The target is UPF0102 protein DCR42_03315 from Flavobacteriia.

Target sequence: MAEHNLFGKEAEAKAKAYLLNKGYALLEQNYRAGRAEVDLLMQKKEKLICIEVKARSTDFFGTPQQFISSKKIKLLVEAVNHYLEENQMDLEVRFDVIAITIQGQNWKLKHLKNAFYAWE

Starting minibinder: SDPEIRRIVFRILENLLEQVRDQLRRRFGLRVDIDRLERTLGFRFFWKIFDAIAEGRRSVRVRFYFAGRHFELEIYVYGPNDVRVRLRERRR

Folding the sequences together gives this model.
Amino acid sequence: MAEHNLFGKEAEAKAKAYLLNKGYALLEQNYRAGRAEVDLLMQKKEKLICIEVKARSTDFFGTPQQFISSKKIKLLVEAVNHYLEENQMDLEVRFDVIAITIQGQNWKLKHLKNAFYAWE
Amino acid sequence: SDPEIRRIVFRILENLLEQVRDQLRRRFGLRVDIDRLERTLGFRFFWKIFDAIAEGRRSVRVRFYFAGRHFELEIYVYGPNDVRVRLRERRR
């Protein structure tokens, strides 16, 4: 259903707006390299920030960072490597999760910095 | 995945980064401390080395951009404590 796509797109838009307001610069949105897609690639100071956006309703439980498998992490690392080489960057990399929980009409956003390491 | 393989890869990565740092300094005049090298490049090598070990391959090639230059690193793995590298600059 297109509704699930719209929900995810709204979550990404909120995450993007939040990060921009916090001084992050947008480099790429929905960046694709090989079999991986990175929701947001941002830069703050001398760091490349790889953002995974997770959204769910208040009817679901668990921490958002627990949904990121080693297989997904490996794919994100591959995409980030490709981006850095393609764009001639040698920045340090940080992997974050932005977790968005919807409670009725309200959106709650939690920014989990250093949510996982490249080798997890 | 396999915690034992991960520990082996971490040991290989430590040796590898020291060799890369040394070659960057000696051959290309680039002074980089090991901690910064780990933070900028270490993550790029981990899964490639992991896959090589899991697939029984002895070598891996990684391309990266660093300090204004394009490099290619060939990594030869003979054992957890026997890693050799060949670093060369590429035109790209």

Every structure and binding outcome here comes from computation, and none has been measured.

Does F43L, in the binder's second helix, make this a better binder? No, the prediction is a worse one. F43 lies against the target's V77, V80, L84, V93 and A118, while leucine reaches only V77 and F95. Despite new packing nearby, the binder's R6 and W47 lose backbone hydrogen bonds, so the smaller side chain seems to seat this design less well.

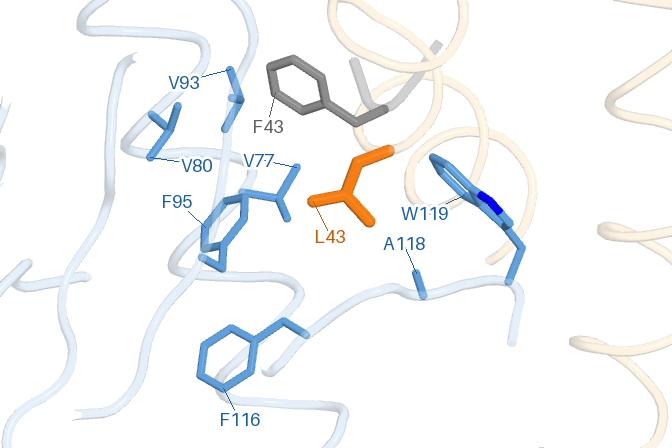
F43L beside the target's V77, V80, V93 and F95, with the old side chain gray, the new one orange and target residues blue. Only one of the repeated predictions is pictured each time, with dashes for its possible hydrogen bonds; the text counts only contacts that most of the models share.

Is Y65I, in the first strand, predicted to bind more strongly or more poorly than the best design so far? Far more poorly. The tyrosine rests on the target's loop residues Q88 and M89, and with isoleucine the model cannot place the binder reliably. The broad ring may be what suits this loop.

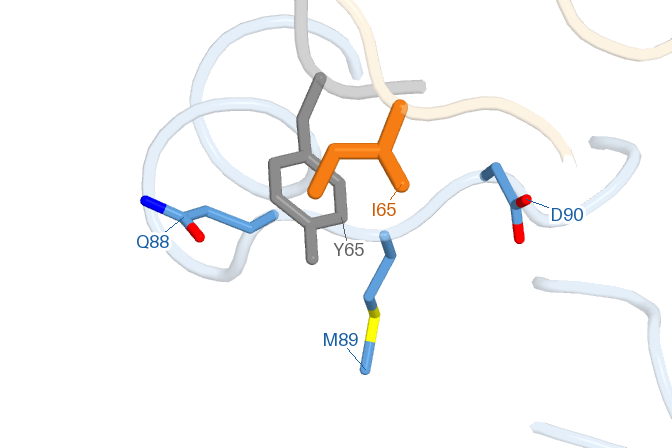
Y65I with the target's Q88, M89 and D90.

Suppose H70Y were introduced in the second strand: what would happen to predicted binding? Probably very little. Histidine leans on the target's Q88, while tyrosine hydrogen-bonds to it and touches E85. Either polar ring seems acceptable, and the starting design stays.

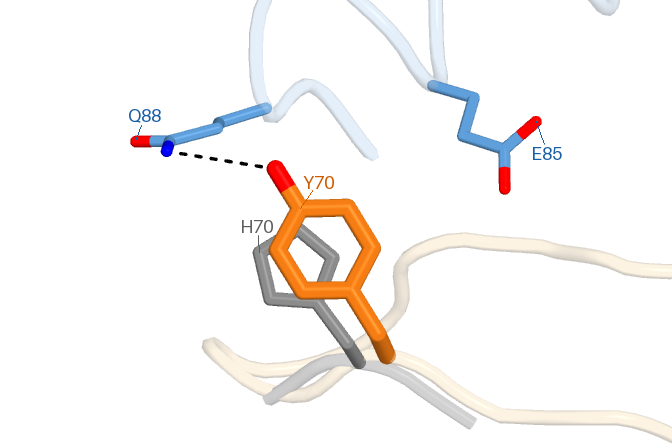
H70Y with the target's E85 and Q88.

Following F66L, in the first strand, how does the binder compare with the best design so far? It is predicted to bind worse. Both side chains touch the target's D90. Elsewhere the binder gains a few contacts and its R44 leaves the target's L84, which does not clearly explain the decline.

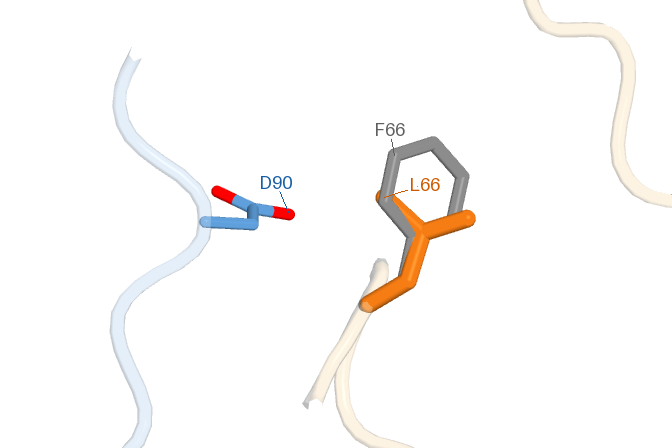
F66L with the target's D90.

Does R6V, in the first helix, improve the binder? No, predicted binding weakens. Arginine hydrogen-bonds to the backbone of the target's W119 and lies against E120, while valine keeps no lasting contact. Its short, nonpolar side chain probably cannot replace that long polar reach.

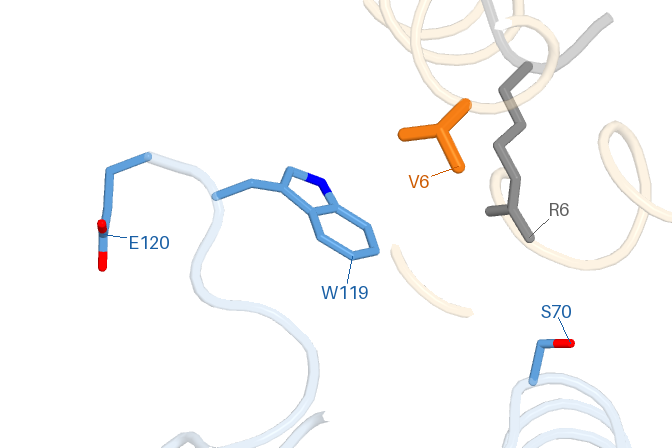
R6V with the target's S70, W119 and E120.

Would Y65V bind more tightly or more loosely than the best design so far? More loosely, the model says. Valine keeps the contact with the target's Q88 but loses M89. As with isoleucine, a branched aliphatic group appears to be a poor substitute for the ring.

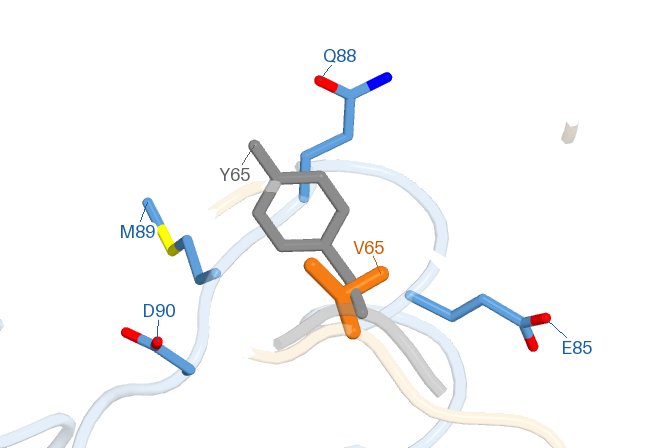
Y65V with the target's E85, Q88, M89 and D90.

Suppose we make F64V, also in the first strand: what happens? Predicted binding improves, and this becomes the best design so far. Phenylalanine only grazes the target's E85, whereas the backbones of V64 and its neighbor Y65 both hydrogen-bond to it. Valine is small and favors strands, so it may let the main chain settle closer.

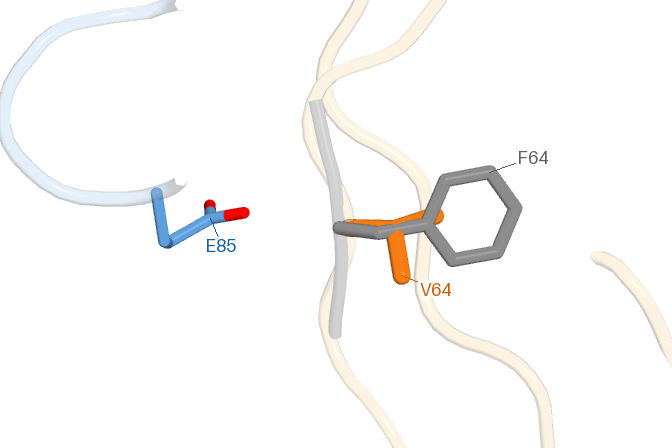
F64V with the target's E85.

With V64 in place, how does F43L compare with the best design so far? It is predicted to bind far worse. F43 covers the target's V77, V80, V93 and A118, and the leucine version finds no dependable binding position. This design apparently relies on the ring to fill that hydrophobic patch.

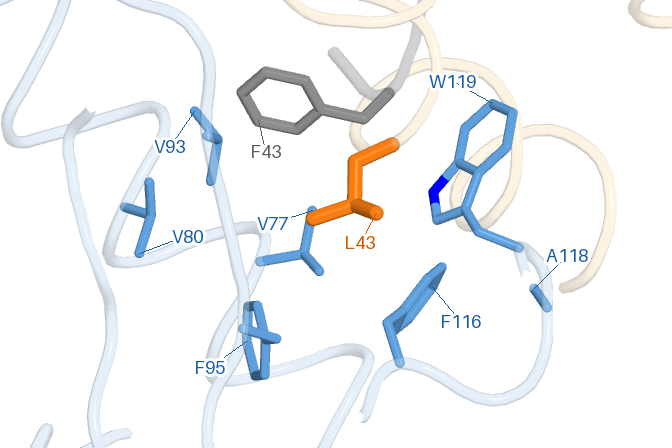
F43L with the target's V77, V80, V93 and A118.

Does Y65R make a better binder? No, a far worse one by prediction. Tyrosine sits against the target's Q88 and M89, with its backbone bonded to E85, but arginine leaves the binding arrangement uncertain. Even with acidic residues nearby, length and positive charge seem no replacement for an aromatic face.

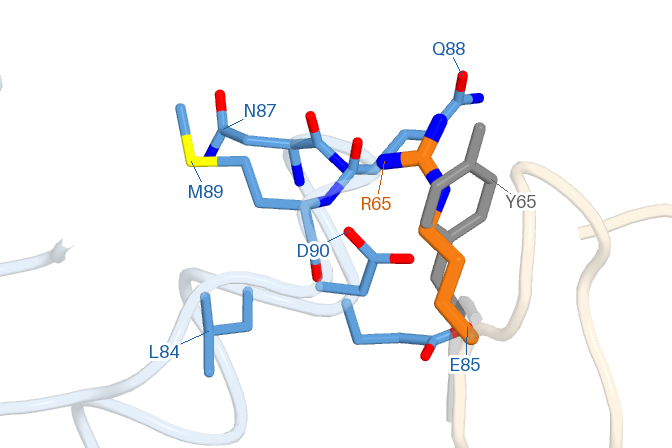
Y65R, laid onto the earlier design's pose, with the target's E85, Q88, M89 and D90.

Is R63D, in the first strand, expected to strengthen or weaken binding? To weaken it greatly. Both residues only brush the target's E85, but the binder's Y65 loses its hydrogen bond to E85 and its contact with M89. Placing a negative charge near that glutamate may push the strand away.

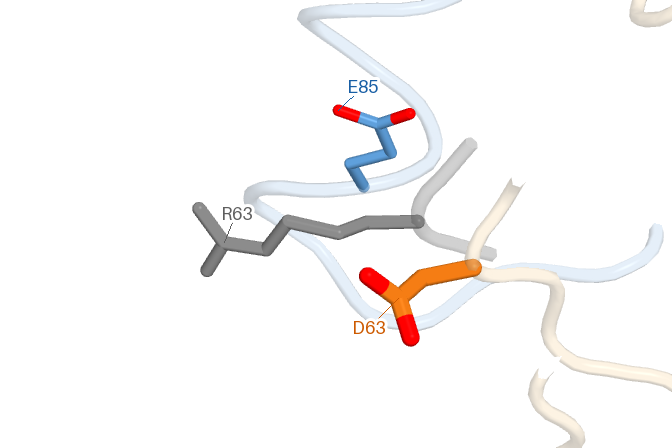
R63D with the target's E85.

Suppose F10Y were introduced in the first helix: what would follow? Predicted binding would drop. Either ring sits on the target's W119, but the binder's R36 and F66 lose touch with the target's D90, while other contacts form. The added hydroxyl may shift the fit, though the contacts leave the cause unclear.

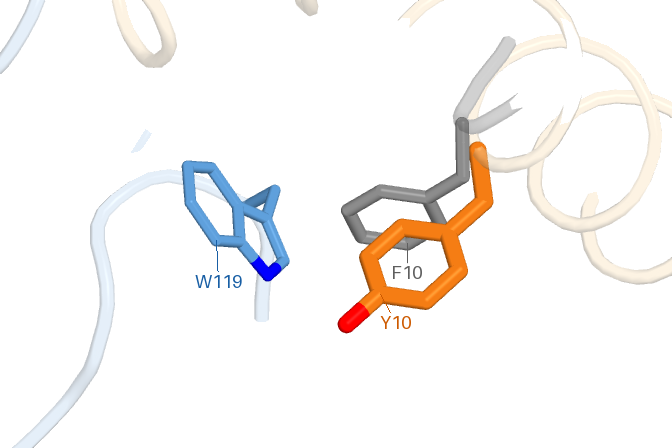
F10Y with the target's W119.

Following G42Y, in the second helix, how does the binder compare? It is predicted to bind far better and becomes the best design so far. Glycine makes no persistent contact, whereas tyrosine joins the binder's aromatic residues around the target's W119. The binder's R6 and R36 also gain hydrogen bonds to the target backbone at E120 and D90. Covering more of the tryptophan is the likely benefit, and replacing glycine may also steady the helix.

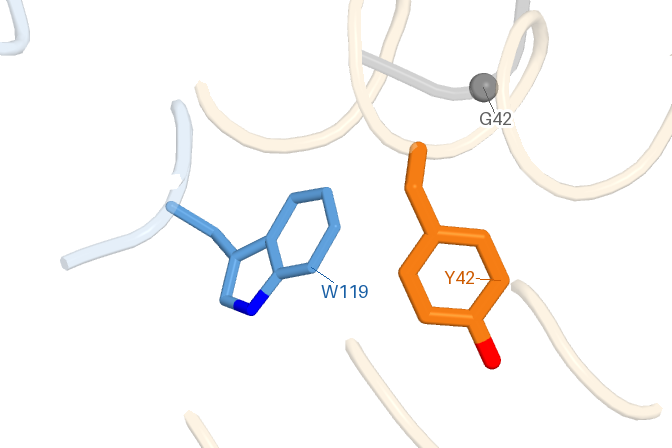
G42Y with the target's W119.

With both Y42 and V64 present, does F43L make a better binder? Yes, predicted binding improves, and the swap is carried forward. Leucine gives up the target's V77, V80 and A118 but keeps V93 and F95, and its backbone hydrogen-bonds to N81. The binder's R44 picks up the target's N81 and E85. Only Y42 separates this design from the previous F43L attempt, so that neighboring ring may supply enough anchoring for the helix to settle around a smaller side chain.

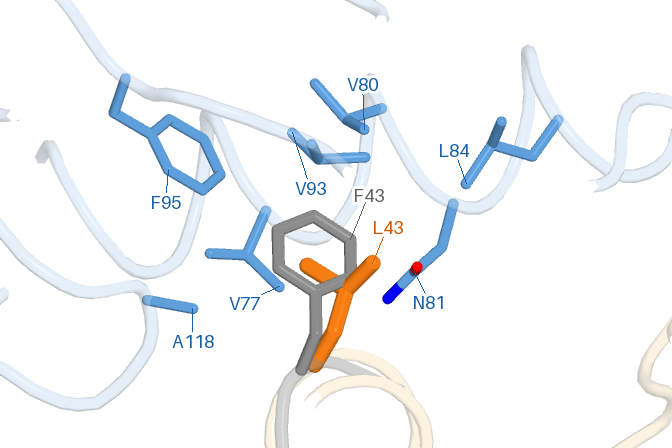
F43L with the target's V77, V80, N81, V93, F95 and A118.

Would F46L, in the second helix, bind more strongly or more poorly than the best design so far? Far more poorly, according to the model. Leucine still touches the target's W119, as phenylalanine does, but the binder's W47 loses that contact and its R6 lets go of the target's E120. The flat ring probably helps hold this whole cluster together.

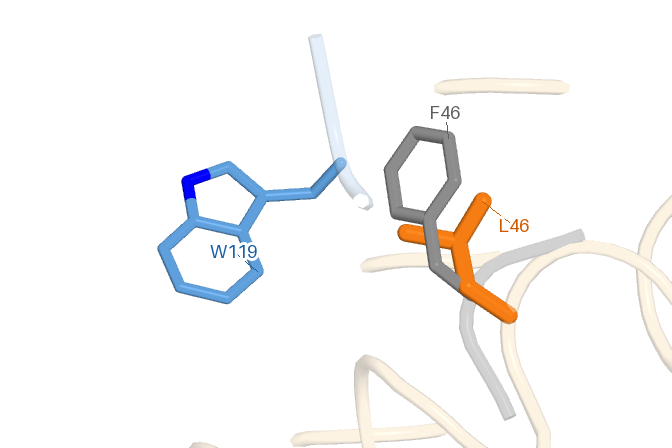
F46L with the target's W119.

Suppose A67P were made in the loop between the first two strands: what would happen? Binding would probably weaken in the model. Alanine's backbone hydrogen-bonds to the target's D90, which proline hardly reaches, and the binder's Y65 loses its bond to the target's E85. Proline has no backbone NH to donate, a plausible cause.

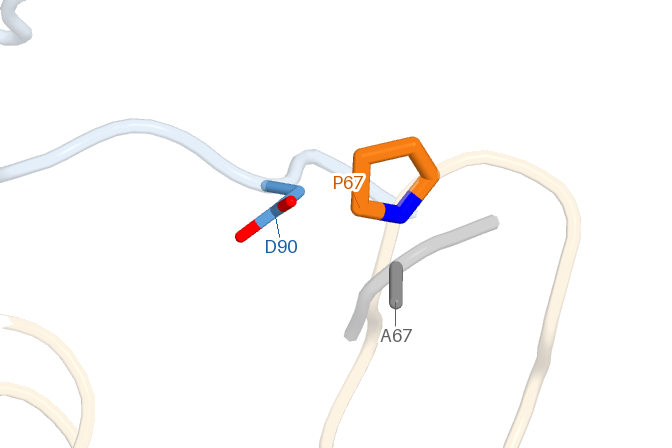
A67P with the target's D90.

Following W47Q, in the second helix, where does the binder stand? It is predicted to bind worse than the best design so far. Glutamine preserves tryptophan's contact with the target's K74 and its hydrogen bond to the A118 backbone, but loses V77 and W119. The large nonpolar surface seems to matter as well as the bond.

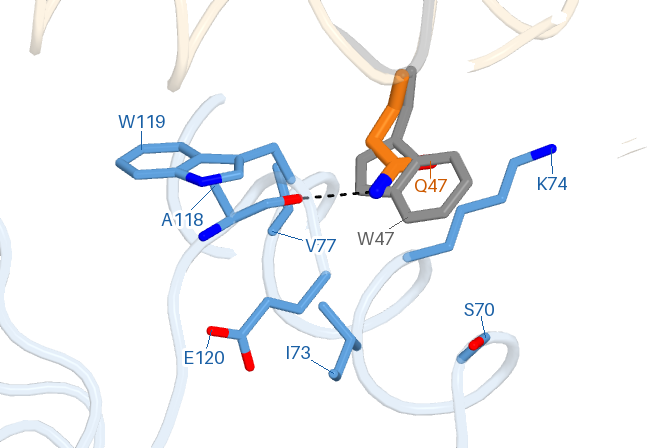
W47Q with the target's K74, V77, A118 and W119.

Does R6A make a better binder? No, it is predicted to be worse. Arginine now hydrogen-bonds to the target's S70 and the backbones of W119 and E120. Alanine, like valine, makes no stable contact, presumably being too short and lacking side-chain donors.

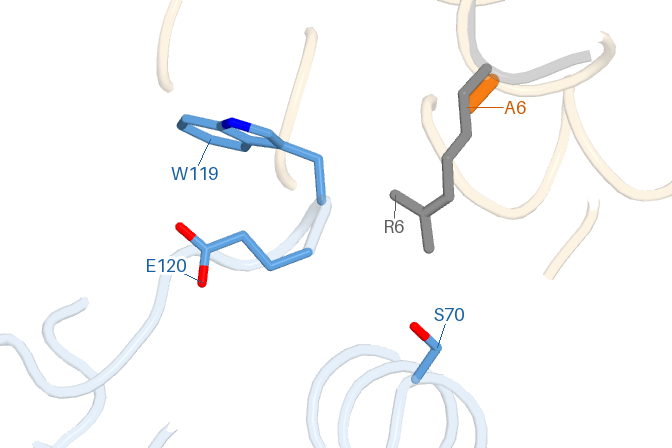
R6A with the target's S70, W119 and E120.

Is R6F expected to bind more tightly or more loosely than the best design so far? Much more loosely. Phenylalanine just skims the target's W119 and makes none of arginine's hydrogen bonds. Together with valine and alanine, it suggests that this position needs polar reach, which bulk alone cannot provide.

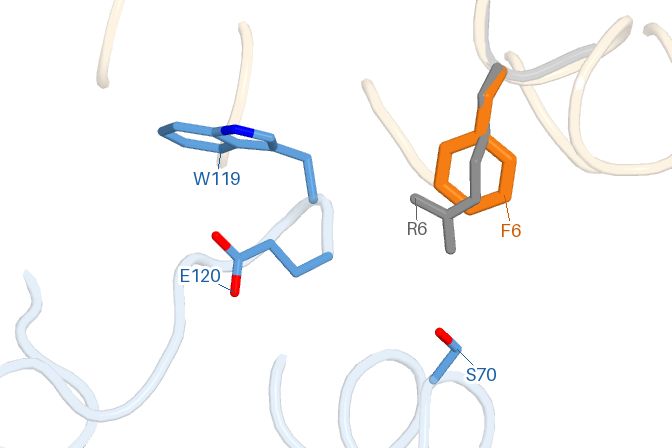
R6F with the target's S70, W119 and E120.

The best design overall carries G42Y/F43L/F64V. It has a confidently modelled interface and is predicted to bind far better than the starting design.

Final sequence: SDPEIRRIVFRILENLLEQVRDQLRRRFGLRVDIDRLERTLYLRFFWKIFDAIAEGRRSVRVRVYFAGRHFELEIYVYGPNDVRVRLRERRR

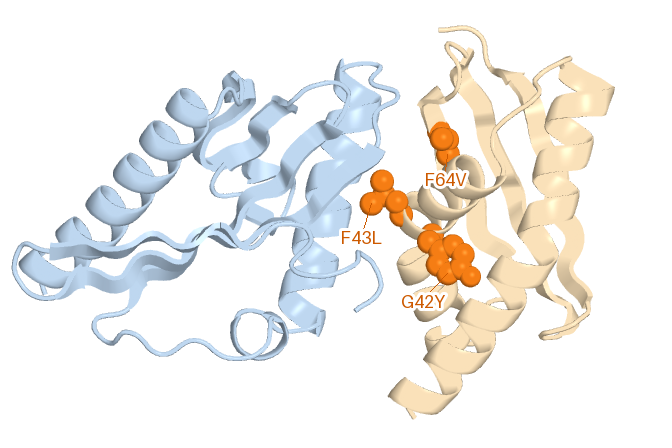
The final complex, with the target pale blue, the binder pale orange and the side chains that differ from the start as orange spheres.

The predictions favor a binder that surrounds the target's W119 with aromatic rings, here F10, Y42, F46 and W47, and uses arginine at position 6 to bond to the nearby backbone. Binder position 43 fits a hydrophobic side chain against the target's V93, with leucine preferred to phenylalanine only once Y42 is present. In the final model, the binder's R36, R39 and R44 also pair with the target's acidic D90, E92 and E85, and its D51 with the target's K74, though none of these four was swapped.

Along the target's stretch from E85 to D90, the predictions favor valine at binder position 64, tyrosine at 65, phenylalanine at 66 and a backbone free to hydrogen-bond at 67, while 70 accepts histidine or tyrosine. They argue against negative charge at 63, proline at 67, a hydroxyl on the ring at 10, nonpolar side chains at 6, and giving up the rings at 46, 47 or 65.